# Fitting an antibody to a plasmid stabilization protein

A tyrosine on a helix, offering both an aromatic ring and a hydroxyl group, marked the site on this target, a plasmid stabilization protein from Pseudomonadota. The binder was an antibody Fv.

Target sequence: MTRARFTREARAEFLAQTAYYETLRKGLGARFRAEIEQAAQLAATFPLHGRPGPASTRSRLVADFPFKLVYAQADFGILIHAVAGDHQLPEYWLGRVRRNGT

Starting antibody: VH: QVQLVQSGAEVKKPGSSVKVSCKASGYTFTSFAYSWVRQAPGQGLEWMGRIIPRFDIANYAQKFQGRVTITADKSTSTAYMELSSLRSEDTAVYYCARASPLGYGKFVPDYWGQGTTVTVSS VL: QSVLTQPPSASGTPGQRVTISCSGSSSIFASLYINWYQQLPGTAPKLLIYDNNYRARGVPDRFSGSKSGTSASLAISGLQSEDEADYYCAAGIISKHTDVFGGGIKLTVL

Predicted structure:
């Protein structure tokens, strides 16, 4: 069974955004966490369904939130490099992918 | 192709209300927040509030709390700012700005409408 | 009373480097993030720098931002006549879900 893992940077983004959403409205952070976890599981199950990106990455939109998971294939399944706003340009995470390798 | 087009200039009497519209096009409306900023003649920029349309959550500067209402209509990709109990000091250009969410509660107004002049005549 | 303080004016000559400042109280300034805007007469503000030191798309690298202690700075190197404008710092106050602008500074280029 393939697994999804978050890099340190991606985990930090996930936790910080979850905390922010909870301060904005009670329960919104919990909804965000659930949608991130579901998107990560879907990306691990169907890694080739994500939209292709630079450095052999793919991305998957997070349901109901303006975010995407940026990930690459790994031996154990997928490695998530960023929890990124779906509108962000340039790709601020590209250096992370090159440092962590795929 | 990103556009923010605001409603036209208005002349208002003291004590009335004004509602300014800001229509977005060329991108996904609900991927951004929308800030309202005004500028009185010869004065600086003054932040009034922001709405996050995806969640229908608005926050206001303390100065305007109770007089300003910021809303959004997702079906028309339009943000609104309504200011009530107008005074001569409310004479200003009112800007809407698309605010990019950088994550972690950070927002950056990165594209601005043309501005709407509101004149409150005494 | 503004959370952010800017001097009312600054000046420089073409080709020189100028630094525009923005300061705040030591109690909250470290928790702020700073954006910088240029406003030409009769126009909407234009984003130059966001989140303390990142340049907005299309902004020349002669514009740079920094934040330290209780102040933030916008540096403009190779000053040009078209840089004559009003410059605003703005801060996001994450804990309050609000933003605030500084009073602005008029930059004159001789």
């Amino acid at each position: 069974m393939t697994r999804a893992r978050f890099t340190r940077e991606a985990r930090a983004e996930f936790l910080a955004q979850t905390a922010y959403y909870e301060t904005l409205r009670k329960g919104l952070g919990a909804r965000f966490r659930a949608e991130i976890e579901q998107a990560a599981q879907l990306a691990a199950t169907f890694p080739l369904h994500g939209r292709p990106g630079p450095a052999s990455t793919r991305s998957r939109l997070v349901a109901d939130f303006p975010f995407k998971l940026v990930y690459a294939q790994a031996d154990f399944g997928i490695l998530i490099h960023a929890v990124a706003g779906d509108h962000q340009l340039p790709e601020y995470w590209l250096g992370r992918v090159r440092r962590n390798g795929t | 192709q990103v556009q923010l087009v605001q409603s036209g200039a208005e002349v208002k009497k003291p004590g009335s209300s004004v509602k300014v519209s800001c229509k977005a096009s060329g991108y996904t409306f609900t991927s951004f927040a929308y800030s309202w900023v005004r500028q009185a003649p010869g004065q600086g920029l003054e932040w009034m509030g922001r709405i996050i349309p995806r969640f229908d959550i608005a926050n206001y500067a303390q100065k305007f709390q109770g007089r300003v209402t910021i809303t959004a209509d997702k079906s028309t990709s339009t943000a609104y700012m309504e200011l009530s109990s107008l005074r001569s000091e409310d004479t200003a250009v009112y800007y809407c700005a698309r605010a990019s969410p950088l994550g972690y509660g950070k927002f950056v107004p990165d594209y601005w409408g043309q501005g709407t002049t509101v004149t409150v005549s005494s | 009373q503004s959370v952010l303080t800017q001097p009312p004016s600054a000046s420089g000559t073409p080709g020189q480097r100028v630094t525009i400042s923005c300061s705040g109280s030591s109690s909250i300034f470290a928790s702020l993030y700073i954006n910088w805007y240029q406003q030409l007469p009769g126009t909407a503000p234009k984003l130059l720098i966001y989140d303390n030191n990142y340049r907005a798309r299309g902004v020349p690298d002669r514009f740079s931002g920094s934040k330290s202690g209780t102040s933030a700075s916008l540096a403009i190197s190779g000053l040009q006549s078209e840089d004559e404008a009003d410059y605003y710092c703005a801060a996001g106050i994450i804990s309050k879900h609000t933003d605030v602008f500084g009073g602005g500074i008029k930059l004159t280029v001789l």

All structures and outcomes here were computed, with each verdict drawn from a predicted interface and none from an experiment. Numbering runs sequentially along each chain, following no antibody scheme. Antibody residues are labelled heavy-chain or light-chain; all others, like that tyrosine, Y20, are the target's.

Each mutant was compared with the parent sequence, the best design up to that point, and its swaps were kept only where stated.

## 1. Heavy-chain positions 55 and 57

The first mutant combined two swaps in CDR-H2: F to Y at position 55 and I to M at position 57. The phenylalanine had nestled against Y21, L28 and F65, with a backbone hydrogen bond to R25, while the isoleucine lay on L24 and R25.

Predicted binding was much weaker. No reliable pose emerged, so neither swap could be singled out, though a largely hydrophobic patch may have accommodated an added hydroxyl or a longer chain poorly.

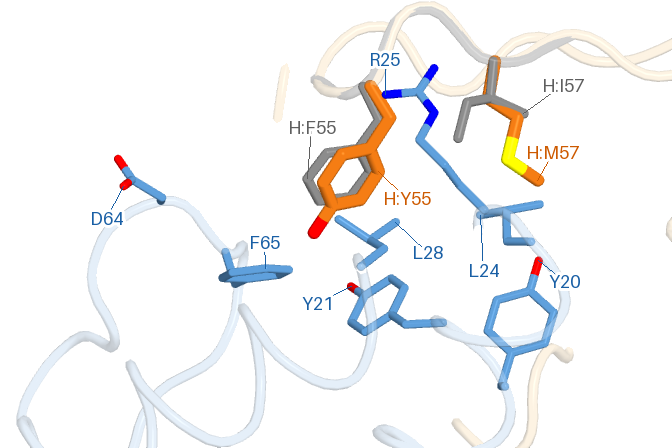
Heavy-chain F to Y at 55 and I to M at 57, overlaid on the parent's pose near Y21, L24, R25, L28 and F65, with old side chains gray, new ones orange and target residues blue. Only one of the repeated predictions is pictured each time, with dashes for its possible hydrogen bonds; the text goes by what most predictions agree on, which may be fewer bonds.

## 2. Heavy-chain position 102

In CDR-H3, L to I at position 102 replaced a leucine that only grazed Q88.

This mutant came out ahead in the prediction and became the parent sequence. Isoleucine packed against Q88, heavy-chain P101 gained P66 as heavy-chain R54 lost it, heavy-chain Y104 reached A12, and heavy-chain G105 made a backbone hydrogen bond to Q17. Branching closer to the backbone may have seated the whole loop better.

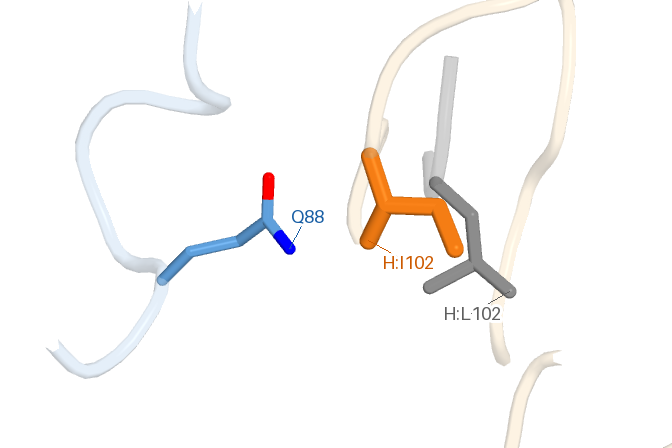
Heavy-chain L to I at 102, beside Q88.

## 3. Heavy-chain position 31

The swap S to W at position 31 changed a CDR-H1 serine that lightly touched P66, D86 and H87.

The mutant was predicted to bind far worse. It could not be placed with confidence; perhaps the bulky indole had no room beside these target loops.

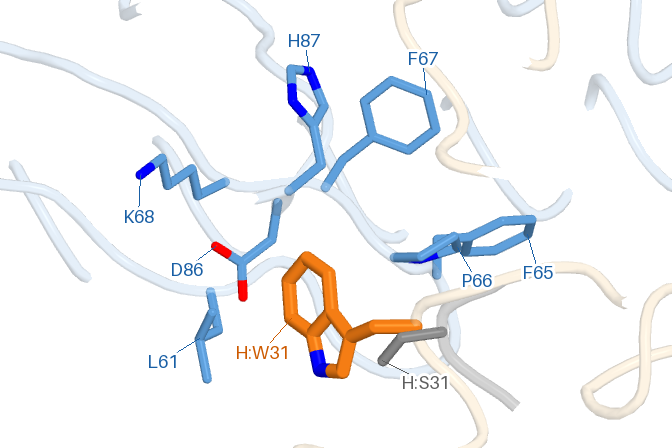
Heavy-chain S to W at 31, with target residues including P66, D86 and H87.

## 4. Heavy-chain position 104

Next came Y to L at position 104. The tyrosine had lain along A12, E13 and A16, its backbone hydrogen-bonded to Q17.

The swap was predicted to diminish binding. Leucine kept E13 and the backbone bond but lost both alanines. Its branched shape may have suited this helix surface poorly, so the lost packing was not necessarily the cause.

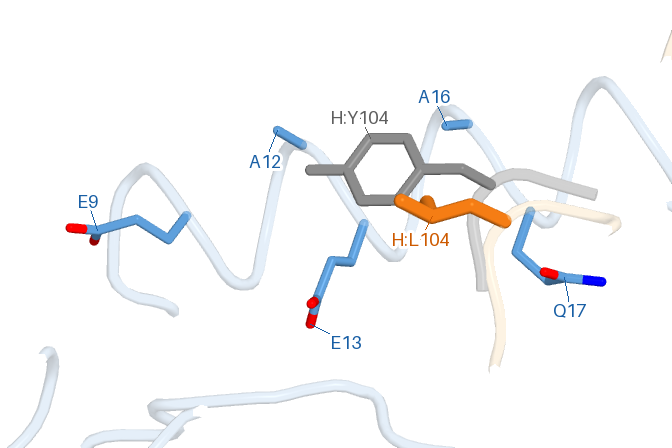
Heavy-chain Y to L at 104, along E9, A12, E13, A16 and Q17.

## 5. Heavy-chain position 31

The serine skimming P66, D86 and H87 changed again, this time S to T at position 31.

This mutant came out far behind in the prediction. Threonine made the same faint contacts, while heavy-chain Y104 lost A12 and light-chain H97 lost a hydrogen bond to Y20. Those shifts hardly explained so large a drop, but together with the tryptophan result, the outcome suggested little tolerance for added bulk.

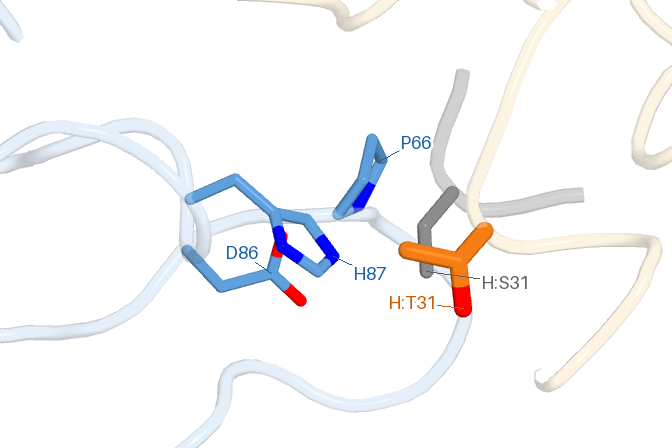
Heavy-chain S to T at 31, near P66, D86 and H87.

## 6. Heavy-chain position 50

In CDR-H2, R to W at position 50 replaced an arginine that just reached Y20.

Predicted binding was weaker. Tryptophan leaned on L24, and CDR-H3 gained contacts with H87 and L89, but heavy-chain I102 left Q88. The large ring may have nudged the neighboring loop into a less favorable fit despite the new contacts.

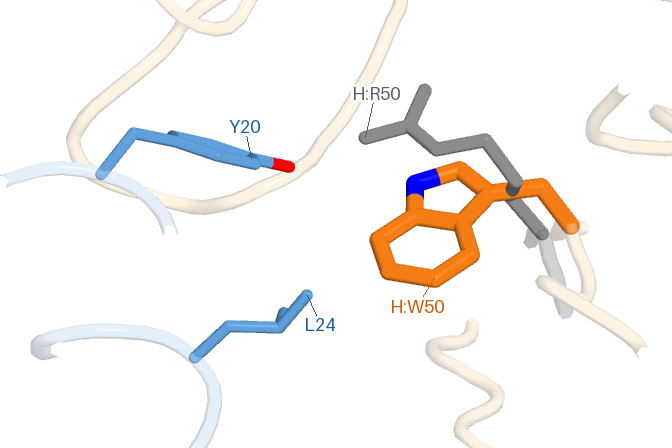
Heavy-chain R to W at 50, with Y20 and L24.

## 7. Light-chain position 97

The swap H to I at position 97 altered a CDR-L3 histidine that rested on Y20, T23 and L24 and hydrogen-bonded to Y20.

It was predicted to diminish binding sharply. Isoleucine retained only L24, suggesting that a flat, polar ring spanned this stretch of helix better than a branched hydrocarbon.

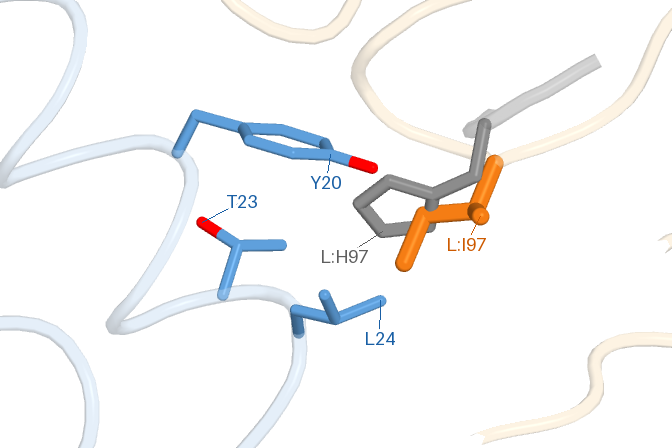
Light-chain H to I at 97, facing Y20, T23 and L24.

## 8. Heavy-chain position 57

With I to L at position 57, the residue lying against L24 and R25 was exchanged for its isomer.

The mutant came out behind in the prediction. Leucine kept both partners, and heavy-chain R54 even gained F65, so the contacts offered no explanation. The position may have been sensitive to exact shape.

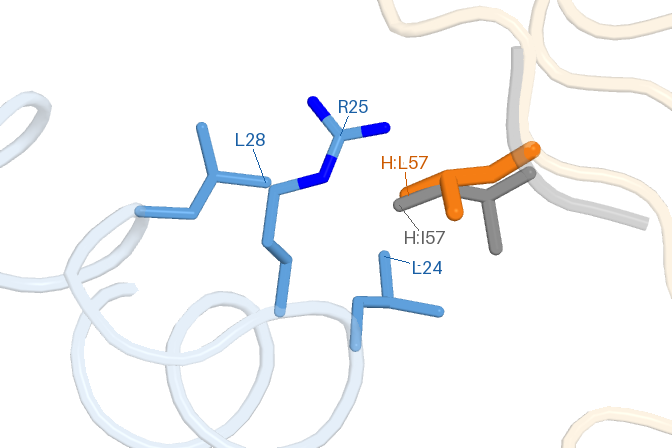
Heavy-chain I to L at 57, beside L24, R25 and L28.

## 9. Light-chain position 94

In CDR-L3, I to V at position 94 shortened a side chain that packed against Y20.

Predicted binding was stronger, and the swap joined the parent sequence. Valine still met Y20, although light-chain H97 lost its hydrogen bond there, so that bond appeared dispensable. The smaller side chain possibly eased crowding around the tyrosine.

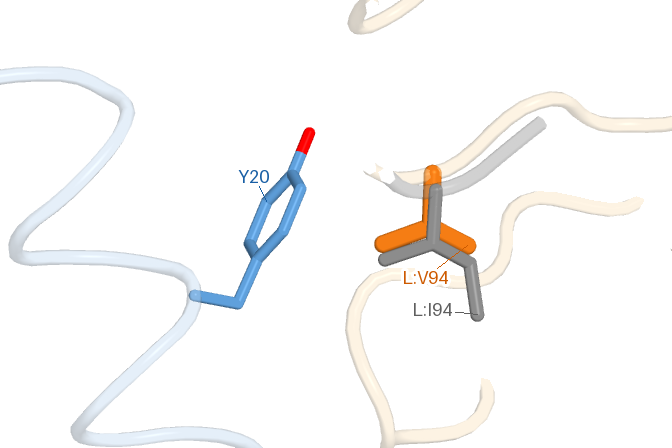
Light-chain I to V at 94, next to Y20.

## 10. Heavy-chain position 104

The swap Y to G at position 104 removed the side chain covering A12, E13 and A16, at a residue whose backbone bonded to Q17.

Predicted binding was about the same, and the parent sequence kept its tyrosine. Glycine preserved only the hydrogen bond. The backbone therefore seemed to matter more than the ring, and leucine had probably introduced a misfit of its own.

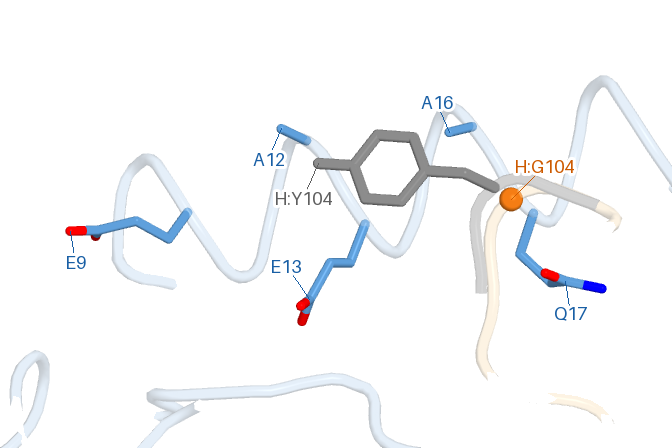
Heavy-chain Y to G at 104, along E9, A12, E13, A16 and Q17.

## 11. Heavy-chain position 57

This mutant carried I to W at position 57, where isoleucine contacted L24 and R25.

It was predicted to bind much worse, and no dependable pose was found. The indole was probably too large for a spot where even leucine had fallen short.

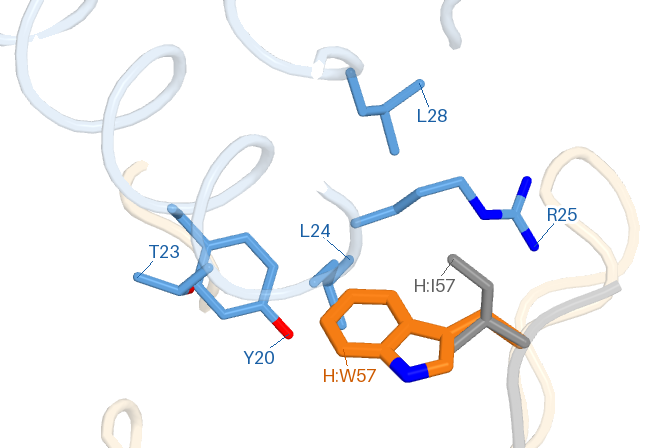
Heavy-chain I to W at 57, overlaid on the parent's pose near L24, R25 and L28.

## 12. Heavy-chain position 101

In CDR-H3, P to H at position 101 replaced a proline seated on P66 and F67.

Predicted binding became far weaker. Histidine touched Y20 and F67, while heavy-chain I102 lost Q88, heavy-chain Y104 lost A12, and heavy-chain G105 lost its bond to Q17. Proline's restricted backbone had likely held the loop in shape.

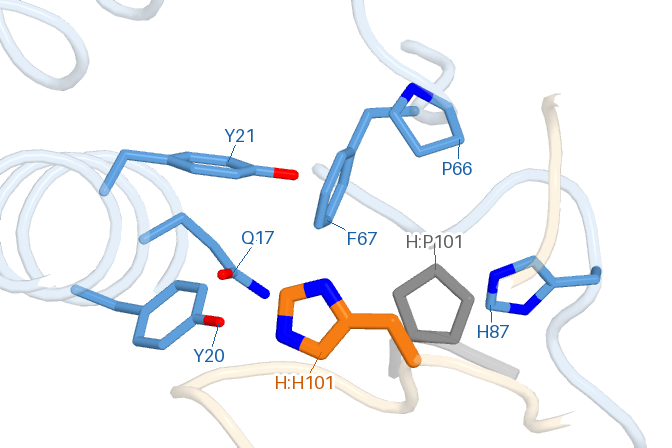
Heavy-chain P to H at 101, with target residues including Q17, Y20, P66 and F67.

## 13. Heavy-chain positions 105 and 107

Two swaps came together: G to Y at position 105 and F to P at position 107. The glycine's backbone had bonded to Q17, and the phenylalanine had rested on Y20.

The pair came out behind in the prediction. Proline still met Y20, but the new tyrosine merely brushed Q17 and Y20, without the backbone bond. Either losing glycine's flexibility or adding proline's rigidity could have distorted the loop.

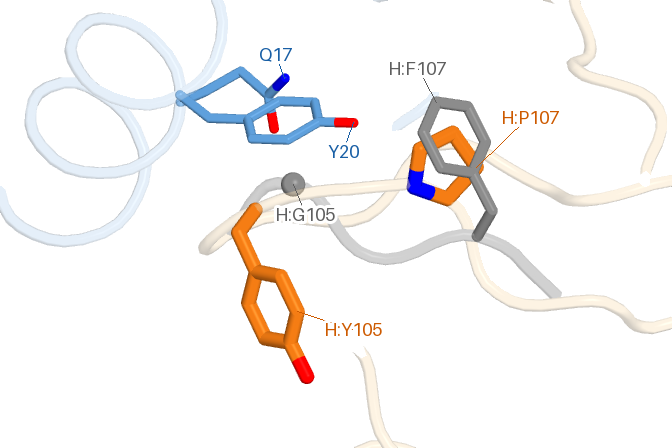
Heavy-chain G to Y at 105 and F to P at 107, near Q17 and Y20.

## 14. Light-chain position 57

In CDR-L2, R to F at position 57 replaced an arginine lying against L89.

The mutant was predicted to bind far worse. Phenylalanine found no lasting partner, heavy-chain P101 moved from P66 and F67 to H87, and heavy-chain R54 traded D64 for P66. Arginine's long, flexible reach may have helped orient the whole antibody.

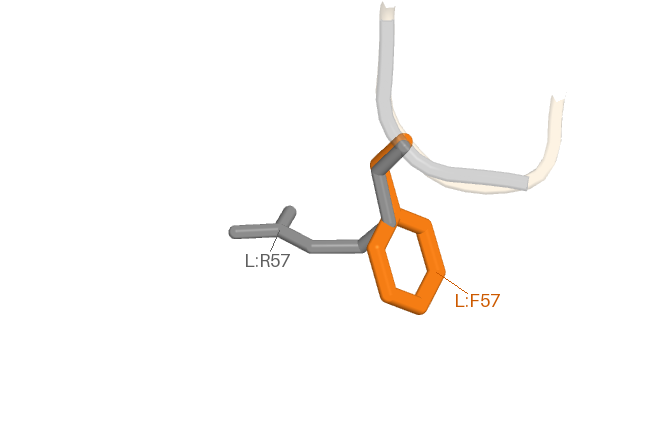
Light-chain R to F at 57, with the parent overlaid on the new pose and no target residue near enough to draw.

## 15. Heavy-chain position 102 and light-chain position 97

This mutant paired I to Q at heavy-chain position 102 with H to L at light-chain position 97. The isoleucine had contacted Q88, and the histidine Y20, T23 and L24.

Together they were predicted to diminish binding. Glutamine kept the Q88 packing and added a hydrogen bond, while leucine held Y20 and L24 but lost T23. The seventh mutant cast suspicion on losing the histidine, though neither swap was tested alone.

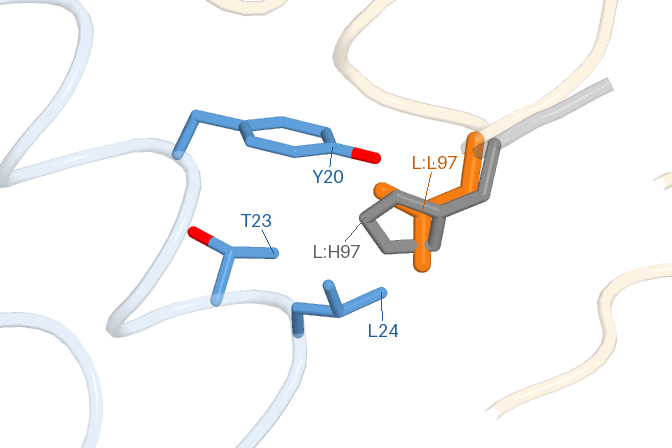
Light-chain H to L at 97, facing Y20, T23 and L24.

## 16. Heavy-chain positions 100 and 107

Here S to I at position 100 accompanied F to E at position 107. The serine had no consistent target contact, and the phenylalanine sat against Y20.

The combination was predicted to boost binding, and both swaps entered the parent sequence. Isoleucine packed against H87, glutamate only grazed Y20, and heavy-chain R50 gained a hydrogen bond to Y20. The new packing, a more polar setting for the tyrosine's hydroxyl, or both may have helped.

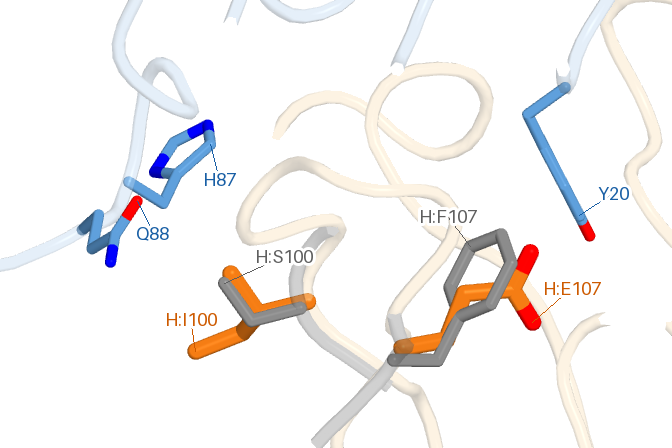
Heavy-chain S to I at 100 and F to E at 107, with Y20, H87 and Q88.

## 17. Heavy-chain position 100

The swap I to F at position 100 put a ring where isoleucine met H87.

The prediction was essentially unchanged, so isoleucine stayed. Phenylalanine reached both H87 and Q88, suggesting that either hydrophobic side chain covered this spot adequately.

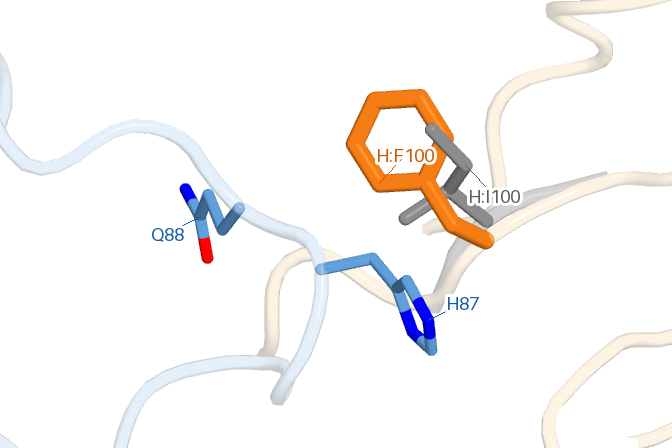
Heavy-chain I to F at 100, beside H87 and Q88.

## What the target wanted

The best design was mutant 16, predicted to bind far better than the starting antibody, with a confidently modelled interface. It carried heavy-chain I100, I102 and E107 and light-chain V94.

Final antibody: VH: QVQLVQSGAEVKKPGSSVKVSCKASGYTFTSFAYSWVRQAPGQGLEWMGRIIPRFDIANYAQKFQGRVTITADKSTSTAYMELSSLRSEDTAVYYCARAIPIGYGKEVPDYWGQGTTVTVSS VL: QSVLTQPPSASGTPGQRVTISCSGSSSIFASLYINWYQQLPGTAPKLLIYDNNYRARGVPDRFSGSKSGTSASLAISGLQSEDEADYYCAAGIVSKHTDVFGGGIKLTVL

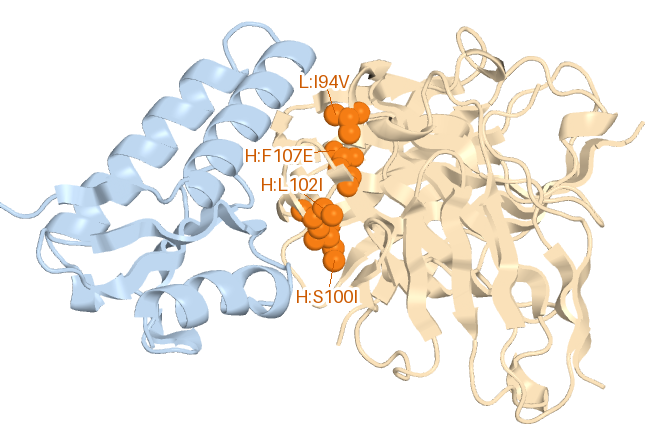
The final complex, with the target pale blue, the antibody pale orange and side chains that differ from the start as orange spheres.

Around Y20, the predictions favored a polar ring at light-chain H97, a compact hydrophobic residue at light-chain V94 and a hydrogen-bond donor at heavy-chain R50. The adjoining patch of Y21, L24, L28 and F65 was best served by heavy-chain F55 and I57, although the phenylalanine was never varied alone.

In CDR-H3, they favored rigid heavy-chain P101 against P66 and F67, flanked by hydrophobic side chains on H87 and Q88. Heavy-chain positions 104 and 105 supplied backbone bonds to Q17, with tyrosine or glycine acceptable at 104.

The predictions disfavored enlarging heavy-chain S31, reshaping heavy-chain I57, and placing tryptophan at heavy-chain 50 or leucine at heavy-chain 104. They also went against every replacement tried for heavy-chain P101, light-chain R57 and light-chain H97. Overall, precise shape and a well-seated loop appeared to count for more than added contacts.